Client: The target is a Nudix hydrolase domain-containing protein from Chloroflexota: MNQQGSGTGPLSKGSSSRGTGPLSVLRKTHVVTCFLMRTDERPARILLARRSQRVGSYNGAWAGISGFVEEGMTPLEQAYTEIQEETGLNRDQLRLLKTGAVVQHVDEALGRHFFIHPFLFEVVPPFTIQPDWEATEMRWIVPDELTRFETVPKLPEVYQSALHGEPA

The starting design is a 71-residue minibinder: MPREITDEDIDEFFRLAREEARRALARGLWSAADRDAAYDAVISRMGRPPSPDAERQFRHHFRKTWYFYFR

In silico complex, binder last:
């Protein structure tokens, strides 16, 4: 599960259906998770960000660049927005490589059924990452190293979905 | 004149953002206008306006906090 937004909080009060039963009573939550890949060095590396203690859920866990799909936005539009806000990279510094199949994750403690929309982007040099407050650390890693990090739930699966997704 | 944003300012911002979002949720105030009013309350409680760059970041993170409670 890749809930990289401000992802903790109680279930909404006043809804008897939240957090009390099977998937049909959980809040359906669409998020994007973006893997930014640099290929100007070998081997290719992807950007991970460590979630700060300030964010709501999965504090201290590693994640891709992510956020909730806001009303009126497509997942891809949200992806560009999150990347710009969290890294400072503009659209002209990004090349969409793959759109992955949605990965689902249920978090009963949060009362949410996540629909995670994976994207793989190439970052086009020259670039400088300007980290946002959401992350305490960012690191370029070789993708094989992903399993060595304490990540948000399902991050390796979401990466595989992105990697094997539809070409842009 | 807005000053440089500190880690303490950021921590206070997140605390206030969660409080104001929870308050709105408890009162059934979920509209876009309610969100904007809640944001204004957070900024007022912090005591001074952010710089334009900091305001962009505050608005981004307020929206993420809000959507955590309302989406």
């Amino acid at each position: 599960m890749n809930q990289q937004g401000s992802g903790t909080g109680p279930l909404s009060k006043g809804s008897s259906s939240r957090g009390t039963g099977p998937l049909s009573v959980l809040r359906k939550t669409h998020v994007v998770t973006c893997f930014l890949m640099r290929t100007d060095e070998r081997p290719a590396r992807i950007l991970l960000a460590r979630r700060s203690q300030r964010v709501g859920s999965y504090n201290g866990a590693w994640a891709g660049i992510s956020g909730f799909v806001e009303e009126g936005m497509t997942p891809l539009e949200q992806a560009y927005t999150e990347i710009q806000e969290e890294t400072g990279l503009n659209r002209d510094q990004l090349r969409l490589l793959k759109t992955g199949a949605v990965v689902q994750h249920v978090d009963e403690a949060l009362g949410r059924h996540f629909f995670i929309h994976p994207f793989l982007f190439e970052v086009v040099p020259p670039f400088t990452i300007q980290p946002d407050w959401e992350a305490t650390e960012m690191r370029w890693i070789v993708p094989d190293e992903l399993t060595r990090f304490e990540t948000v739930p399902k991050l390796p699966e979401v990466y595989q979905s992105a990697l094997h997704g539809e070409p842009a | 004149m807005p000053r440089e944003i500190t880690d303490e300012d950021i921590d206070e911002f997140f605390r206030l953002a969660r409080e104001e979002a929870r308050r709105a949720l408890a009162r059934g105030l979920w509209s876009a206008a309610d969100r904007d009013a809640a944001y204004d309350a957070v900024i007022s409680r912090m005591g001074r306006p952010p710089s334009p760059d900091a305001e962009r970041q505050f608005r981004h993170h307020f929206r993420k906090t809000w959507y955590f409670y309302f989406r």

How does it sit?

Consultant: All structures and binding changes here are computed predictions, not experimental observations. From the binder's first helix, Asp7 and Asp11 form salt bridges with target Arg54, Arg18 hydrogen-bonds to its backbone, and Ile10 and Phe14 rest against target Arg54 and Trp133. From the third helix, Gln57, Phe58 and His61 also meet Trp133, while Lys64 pairs with target Glu82, Glu86 and Glu134. The binder's tail reaches target Arg112.

Client: The first design is p.His60Tyr + p.His61Arg. Binder His60 lies against target Glu85, while His61 hydrogen-bonds to Asp132 and touches Trp133 and Glu134. What happens?

Consultant: It ranks about level, so the start remains the running best. Tyr60 hydrogen-bonds to target Glu82 and Glu86, and Arg61 forms salt bridges with Glu86, Asp132 and Glu134. However, binder Lys64 loses its bridge to Glu134, so gains and losses may cancel.

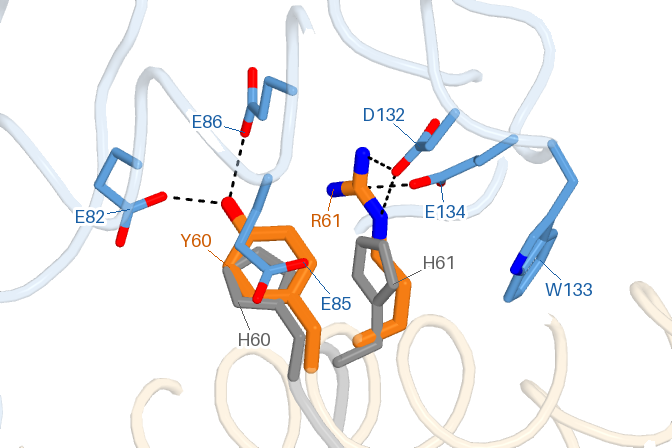
The mutations p.His60Tyr + p.His61Arg, with old side chains gray, new ones orange and target residues blue, including Glu82, Glu86, Asp132 and Glu134. Each close-up shows one of several predicted models, with close polar atoms joined by dashes; the text follows the consensus of the predictions, so the two can differ.

Client: What about p.Leu25Ala? This first-helix leucine has no lasting contact with the target.

Consultant: Predicted binding is essentially unchanged, and leucine stays. Alanine makes no lasting contact either, though the binder shifts and its Arg56 meets target Glu85. Bulk seems unnecessary here.

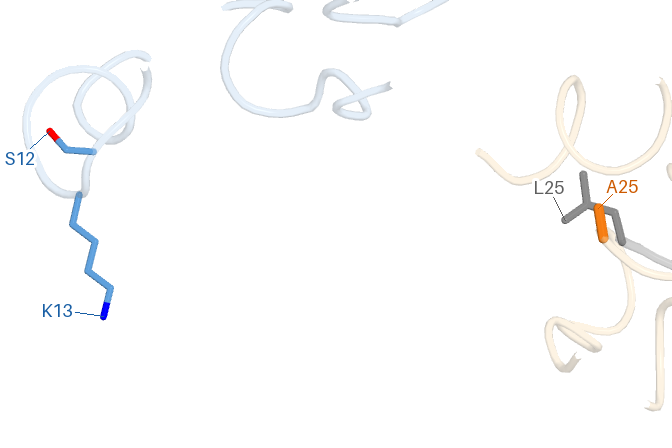
The p.Leu25Ala site with target Ser12 and Lys13.

Client: Next is p.Lys64His + p.Phe68Tyr. Besides its salt bridges, Lys64 hydrogen-bonds to the backbone of target Ser66. Binder Phe68 touches target Leu110 and makes a backbone hydrogen bond to Arg112.

Consultant: The pair is disfavored by the calculation, and the binder cannot be placed reliably. Histidine is shorter than lysine and mostly uncharged, so it probably serves the glutamates poorly, but the tyrosine could also contribute.

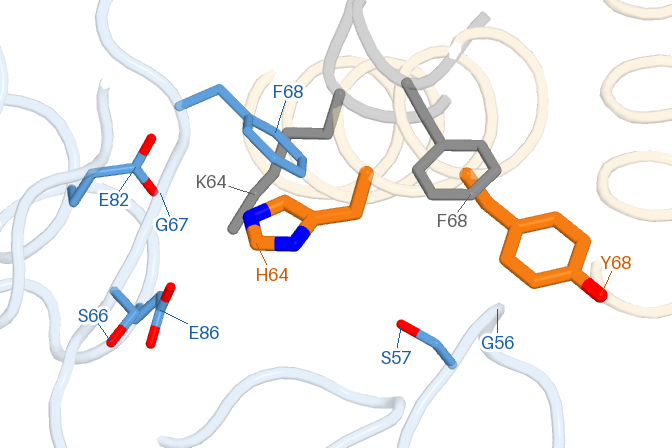
The mutations p.Lys64His + p.Phe68Tyr with target Gly56, Ser66, Glu82 and Glu86.

Client: And p.Phe13Trp + p.Arg71Glu? Phe13, in the first helix, only grazes target Trp133, and the terminal Arg71 has a backbone hydrogen bond to target Arg112.

Consultant: The calculation has no real preference, so neither is kept. Trp13 finds no steady partner, and Glu71 makes its backbone bond to target Arg27 instead. Binder Gln57 gains a hydrogen bond to target Trp133 while binder Arg18 loses its own to Arg54, among other exchanges that may balance out.

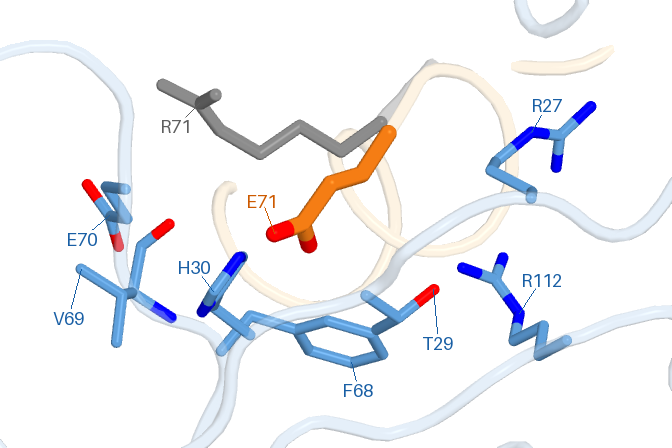
The p.Arg71Glu site with target Arg27, Glu70 and Arg112.

Client: How does p.Phe14Leu fare? The original ring lies against target Arg54 and Trp133.

Consultant: It ranks alongside the start, which stays the running best. Leu14 keeps the contact with Arg54 but gives up Trp133, which gains a hydrogen bond from binder Gln57. An aromatic ring appears dispensable here.

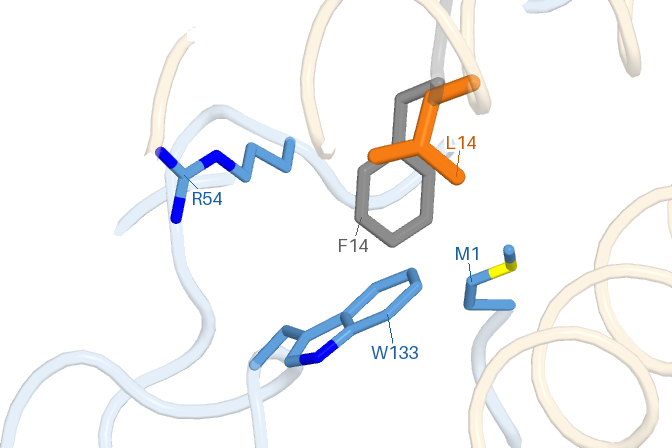
The p.Phe14Leu site with target Arg54 and Trp133.

Client: And p.Phe14Val, replacing that same ring against target Arg54 and Trp133?

Consultant: This design is predicted to bind more tightly and becomes the running best. Val14 touches both residues, and the binder resettles. Its Arg56 meets target Glu85, its Gln57 and His60 hydrogen-bond to target Trp133 and Glu82 respectively, and its His61 lets go of the bond to Asp132. A compact, branched side chain may let the helices seat better while preserving the Trp133 contact that leucine loses.

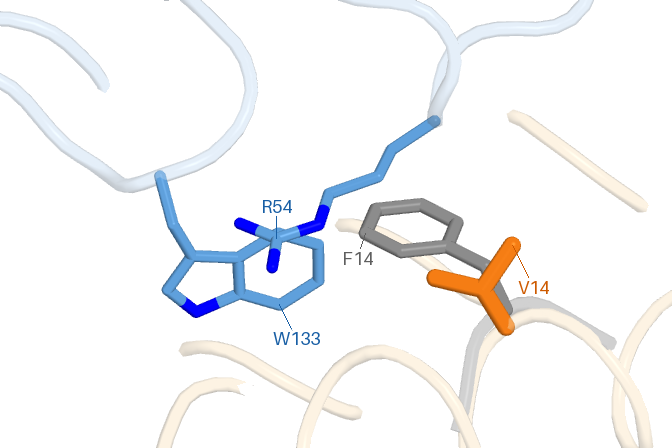
The p.Phe14Val site with target Arg54 and Trp133.

Client: With Val14 carried forward, what does p.His61Phe do? His61 now touches target Trp133 and hydrogen-bonds to Glu134 and the Arg54 backbone.

Consultant: It ranks lower. Phe61 fits against target Arg54, Val55, Trp133 and Glu134, but its ring cannot form those hydrogen bonds. That loss probably outweighs the extra packing and a new salt bridge from binder Arg35 to target Glu70.

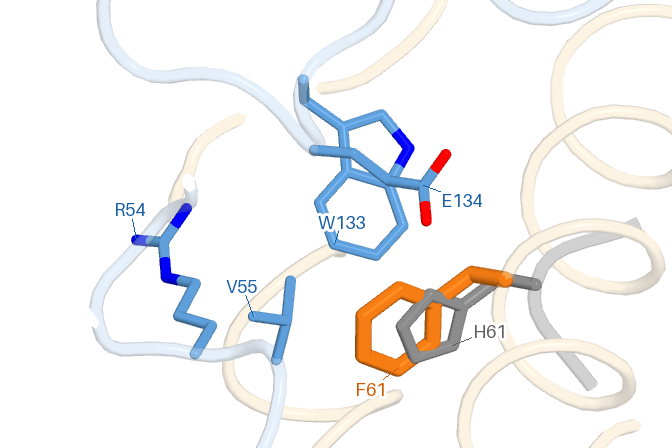
The p.His61Phe site with target Arg54, Val55, Trp133 and Glu134.

Client: Consider p.Ile10Leu + p.Phe68His. Ile10 rests on target Arg54 and Trp133. Binder Phe68 touches target Gly56 and Leu110 and has its backbone bond to Arg112.

Consultant: Weaker binding is predicted. The binder shifts, with Leu10 retaining both partners and His68 keeping Gly56 and Arg112 but losing Leu110. A smaller, more polar ring may cover that hydrophobic spot less well, although the two mutations cannot be separated.

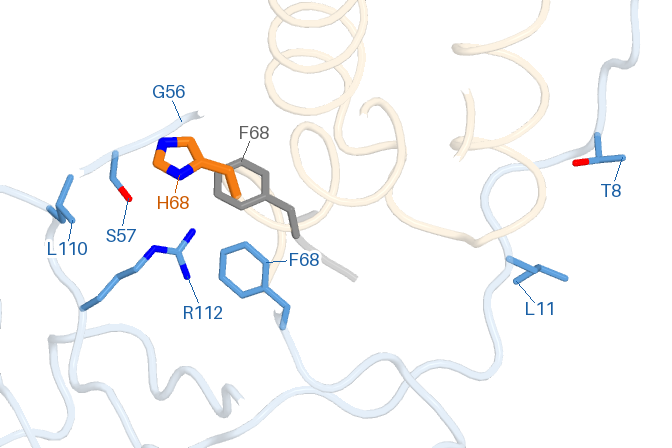
The p.Phe68His site with target Gly56, Leu110 and Arg112.

Client: What of p.Lys64Ile + p.Tyr67Phe? Lys64 holds the target's glutamate cluster and Ser66 backbone. Tyr67 lies against target Phe68 and Glu70, with a backbone bond to Arg112.

Consultant: This design ranks far lower and has no dependable bound arrangement. The likeliest cause is putting a hydrophobic isoleucine among acids that lose their countercharge. That agrees with the earlier design containing His64, though neither changes Lys64 alone.

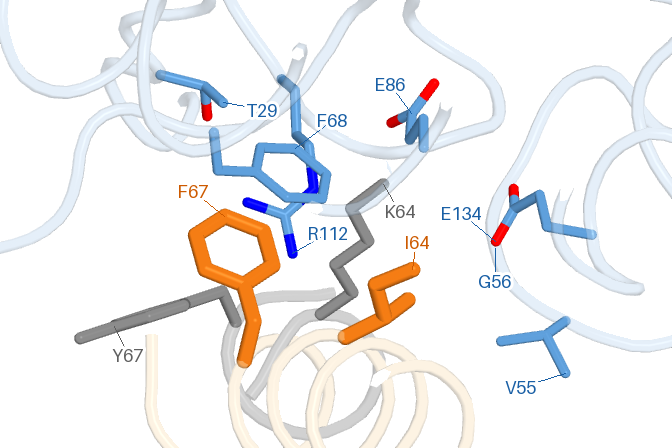
The mutations p.Lys64Ile + p.Tyr67Phe with target Phe68, Glu86, Arg112 and Glu134.

Client: Then p.Leu25Glu, where the leucine still has no steady target partner?

Consultant: The calculation disfavors it, and the binder's placement becomes uncertain. The contacts do not explain why. Since alanine is tolerated in the starting design, the added charge is a more plausible cause than the missing leucine.

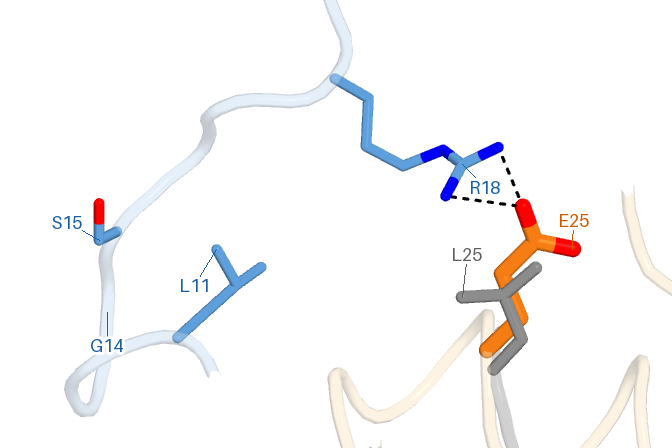
The p.Leu25Glu site with target Leu11, Gly14, Ser15 and Arg18.

Client: How about p.Arg56Lys? This third-helix arginine lies along target Glu85 and forms a salt bridge with it.

Consultant: The design is predicted to bind more weakly. Lys56 keeps the charge but hardly reaches Glu85. Arginine's greater length and broad charged tip seem to matter across this gap.

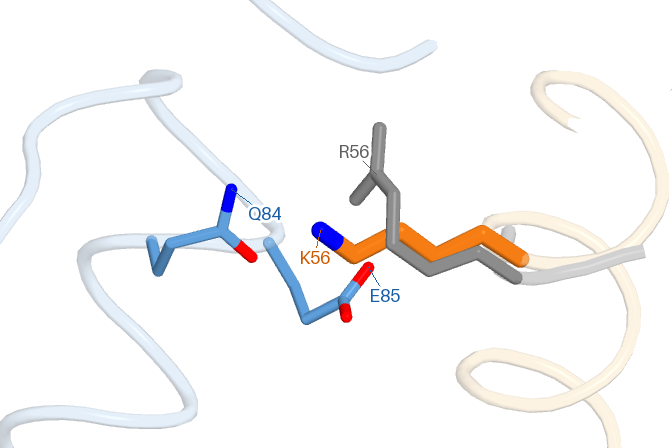
The p.Arg56Lys site with target Gln84 and Glu85.

Client: Next comes p.Leu25Trp + p.Arg71Asp. Leu25 has no regular contact, and Arg71 has its backbone bond to target Arg112.

Consultant: It ranks below the running best. The binder moves so that Trp25 leans on target Lys13, which Asp71 only brushes. The terminal bond to Arg112 disappears, as does the bond from binder Arg18 to the target Arg54 backbone. The new packing may not repay those losses, but neither mutation can be singled out.

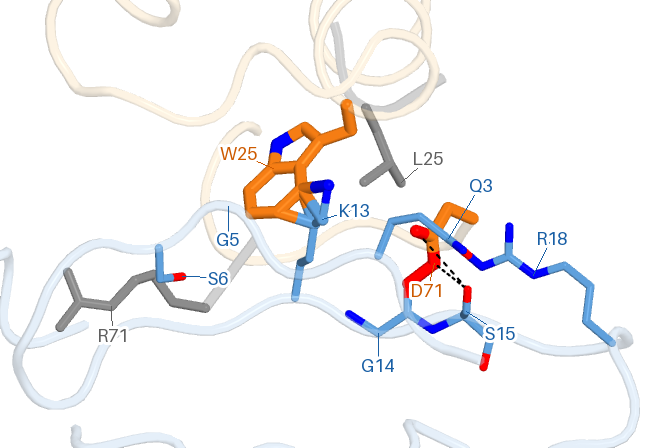
The mutations p.Leu25Trp + p.Arg71Asp, with the old binder overlaid on the new pose, and target Lys13, Gly14 and Ser15.

Client: And p.Phe13Met, at the ring that just skims target Trp133?

Consultant: It is strongly disfavored by the calculation, with no trustworthy placement on the target. So faint a contact cannot readily explain that. Tryptophan is tolerated here in an earlier paired design, so a large aromatic side chain may support the binder's own fold.

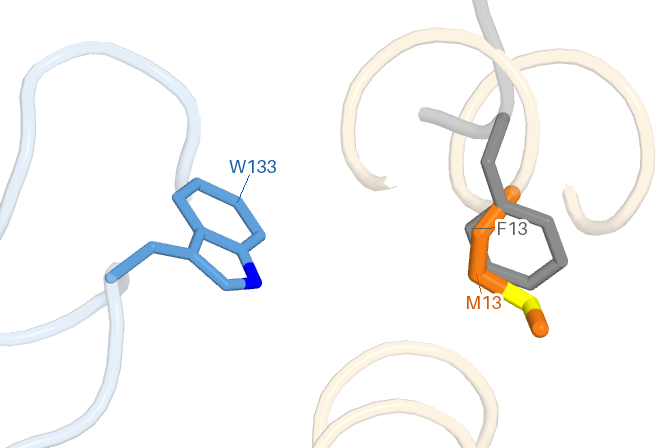
The p.Phe13Met site with target Trp133.

Client: What does p.Ile10Lys do, where isoleucine sits against target Arg54 and Trp133?

Consultant: The ranking hardly moves, and Ile10 stays. Lys10 touches both residues, presumably through its hydrocarbon stem, but brings a positive charge near Arg54. Elsewhere, binder His60 and Arg63 gain polar links to target Asp132 and Glu85, while binder Gln57 and His61 lose hydrogen bonds. These effects may offset one another.

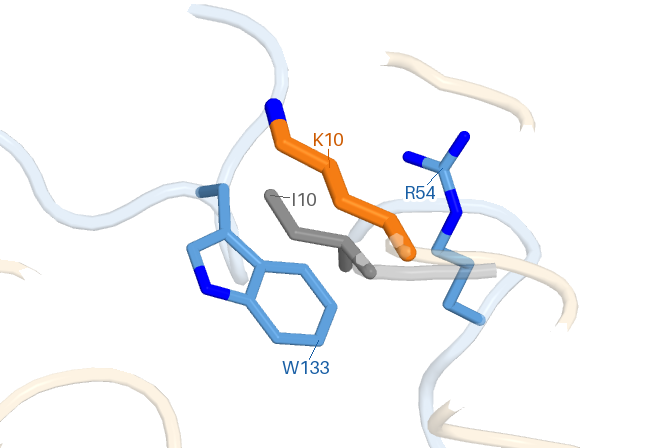
The p.Ile10Lys site with target Arg54 and Trp133.

Client: And p.Arg22Lys? This first-helix arginine makes no persistent target contact.

Consultant: Predicted binding is much the same, so the mutation is not carried forward. Lys22 also lacks a steady partner, which may explain the indifference, although binder Arg18 loses its bond to the target Arg54 backbone.

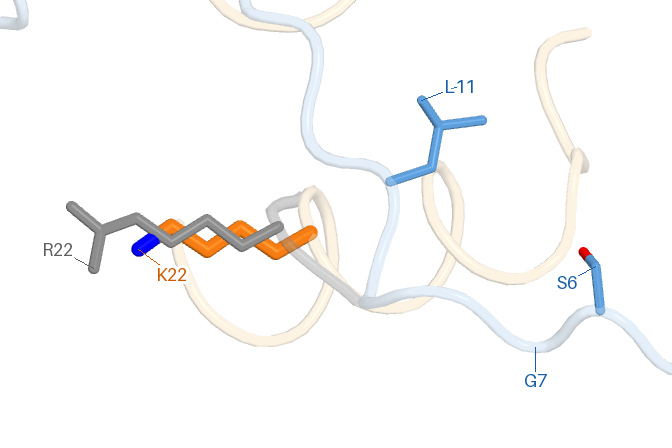
The p.Arg22Lys site with target Ser6, Gly7 and Leu11.

Client: What about p.Phe70Val + p.Arg71Val? Phe70 ends the third helix and lightly touches target Arg27, while Arg71 has the backbone bond to target Arg112.

Consultant: This design ranks far higher and becomes the running best. Val70 has no stable contact, and Val71 merely grazes target Arg27 and Arg112. The binder shifts, and its Tyr67 loses contact with target Glu70. These contacts do not account for the gain. Trimming bulky side chains, and removing a positive charge near the target's arginines, might ease the overall fit, but the credit belongs to the pair.

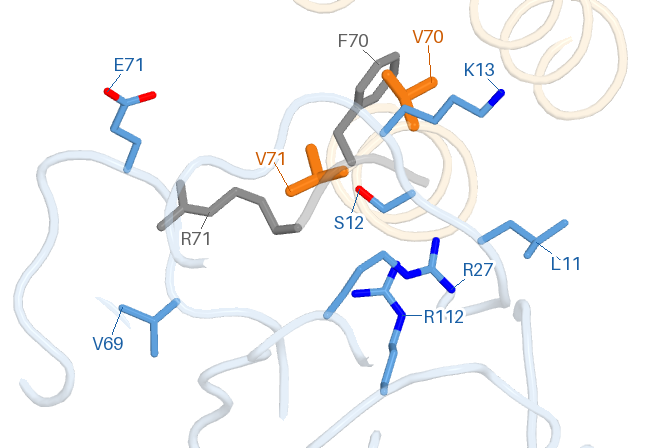
The mutations p.Phe70Val + p.Arg71Val with target Arg27, Val69 and Arg112.

Client: With those valines kept, how does p.Arg18Thr fare? Binder Arg18 now hydrogen-bonds to the backbone of target Gln53, Arg54 and Val55.

Consultant: It is predicted to bind more weakly. Thr18 makes no lasting contact, and the binder changes position. Threonine is probably too short to reach the loop backbone, to which arginine can donate hydrogen bonds.

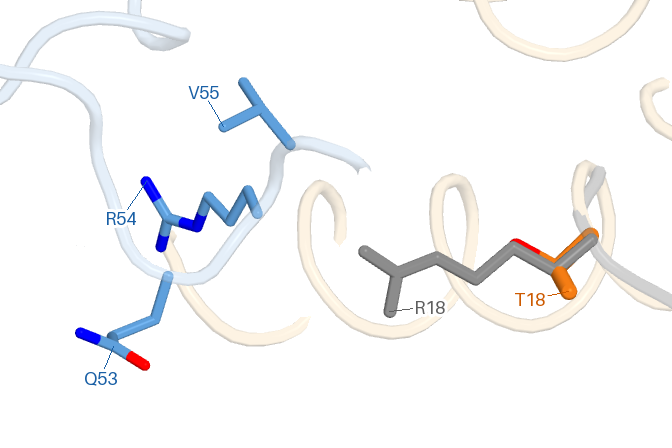
The p.Arg18Thr site with target Gln53, Arg54 and Val55.

Client: Which design is best overall?

Consultant: The one carrying p.Phe14Val + p.Phe70Val + p.Arg71Val, which ranks far above the start and has a confidently predicted interface. Its sequence is: MPREITDEDIDEFVRLAREEARRALARGLWSAADRDAAYDAVISRMGRPPSPDAERQFRHHFRKTWYFYVV

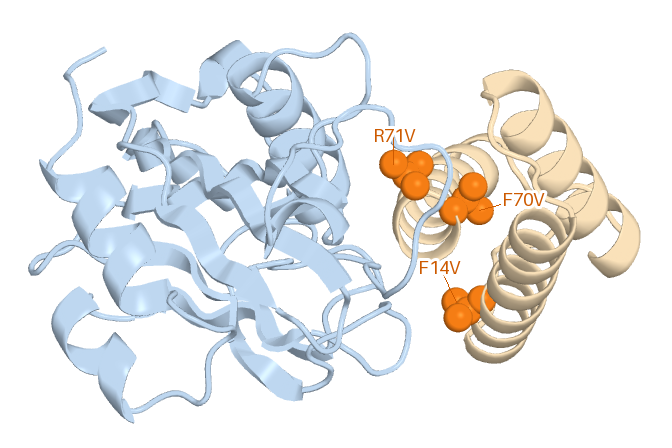
The whole final complex, with the target pale blue, the binder pale orange and side chains that differ from the start as orange spheres.

Client: So what does this target want from a binder?

Consultant: The predictions favor a first helix that surrounds target Arg54, with acidic Asp7 and Asp11 for its charge, a long Arg18 for the loop backbone, and Ile10 and compact Val14 against both Arg54 and Trp133.

On the third helix, they favor positive and hydrogen-bonding side chains facing the target's acids: Lys64 for Glu82, Glu86 and Glu134, Arg56 for Glu85, Arg63 for Glu70, and His60 and His61 for Glu82 and Glu134 respectively. Binder Gln57 and Phe58 flank target Trp133, binder Tyr67 meets target Phe68, and binder Phe68 covers a patch including target Pro10, Gly56 and Leu110. At binder positions 70 and 71, a pair of valines is preferred.

In the binder, the predictions argue against shortening Arg18 or Arg56, putting a nonpolar ring at position 61 and, on the evidence of paired mutations, replacing Lys64 or making position 68 more polar. They also disfavor methionine at 13 and glutamate at 25, so a position with little target contact is not necessarily free to change.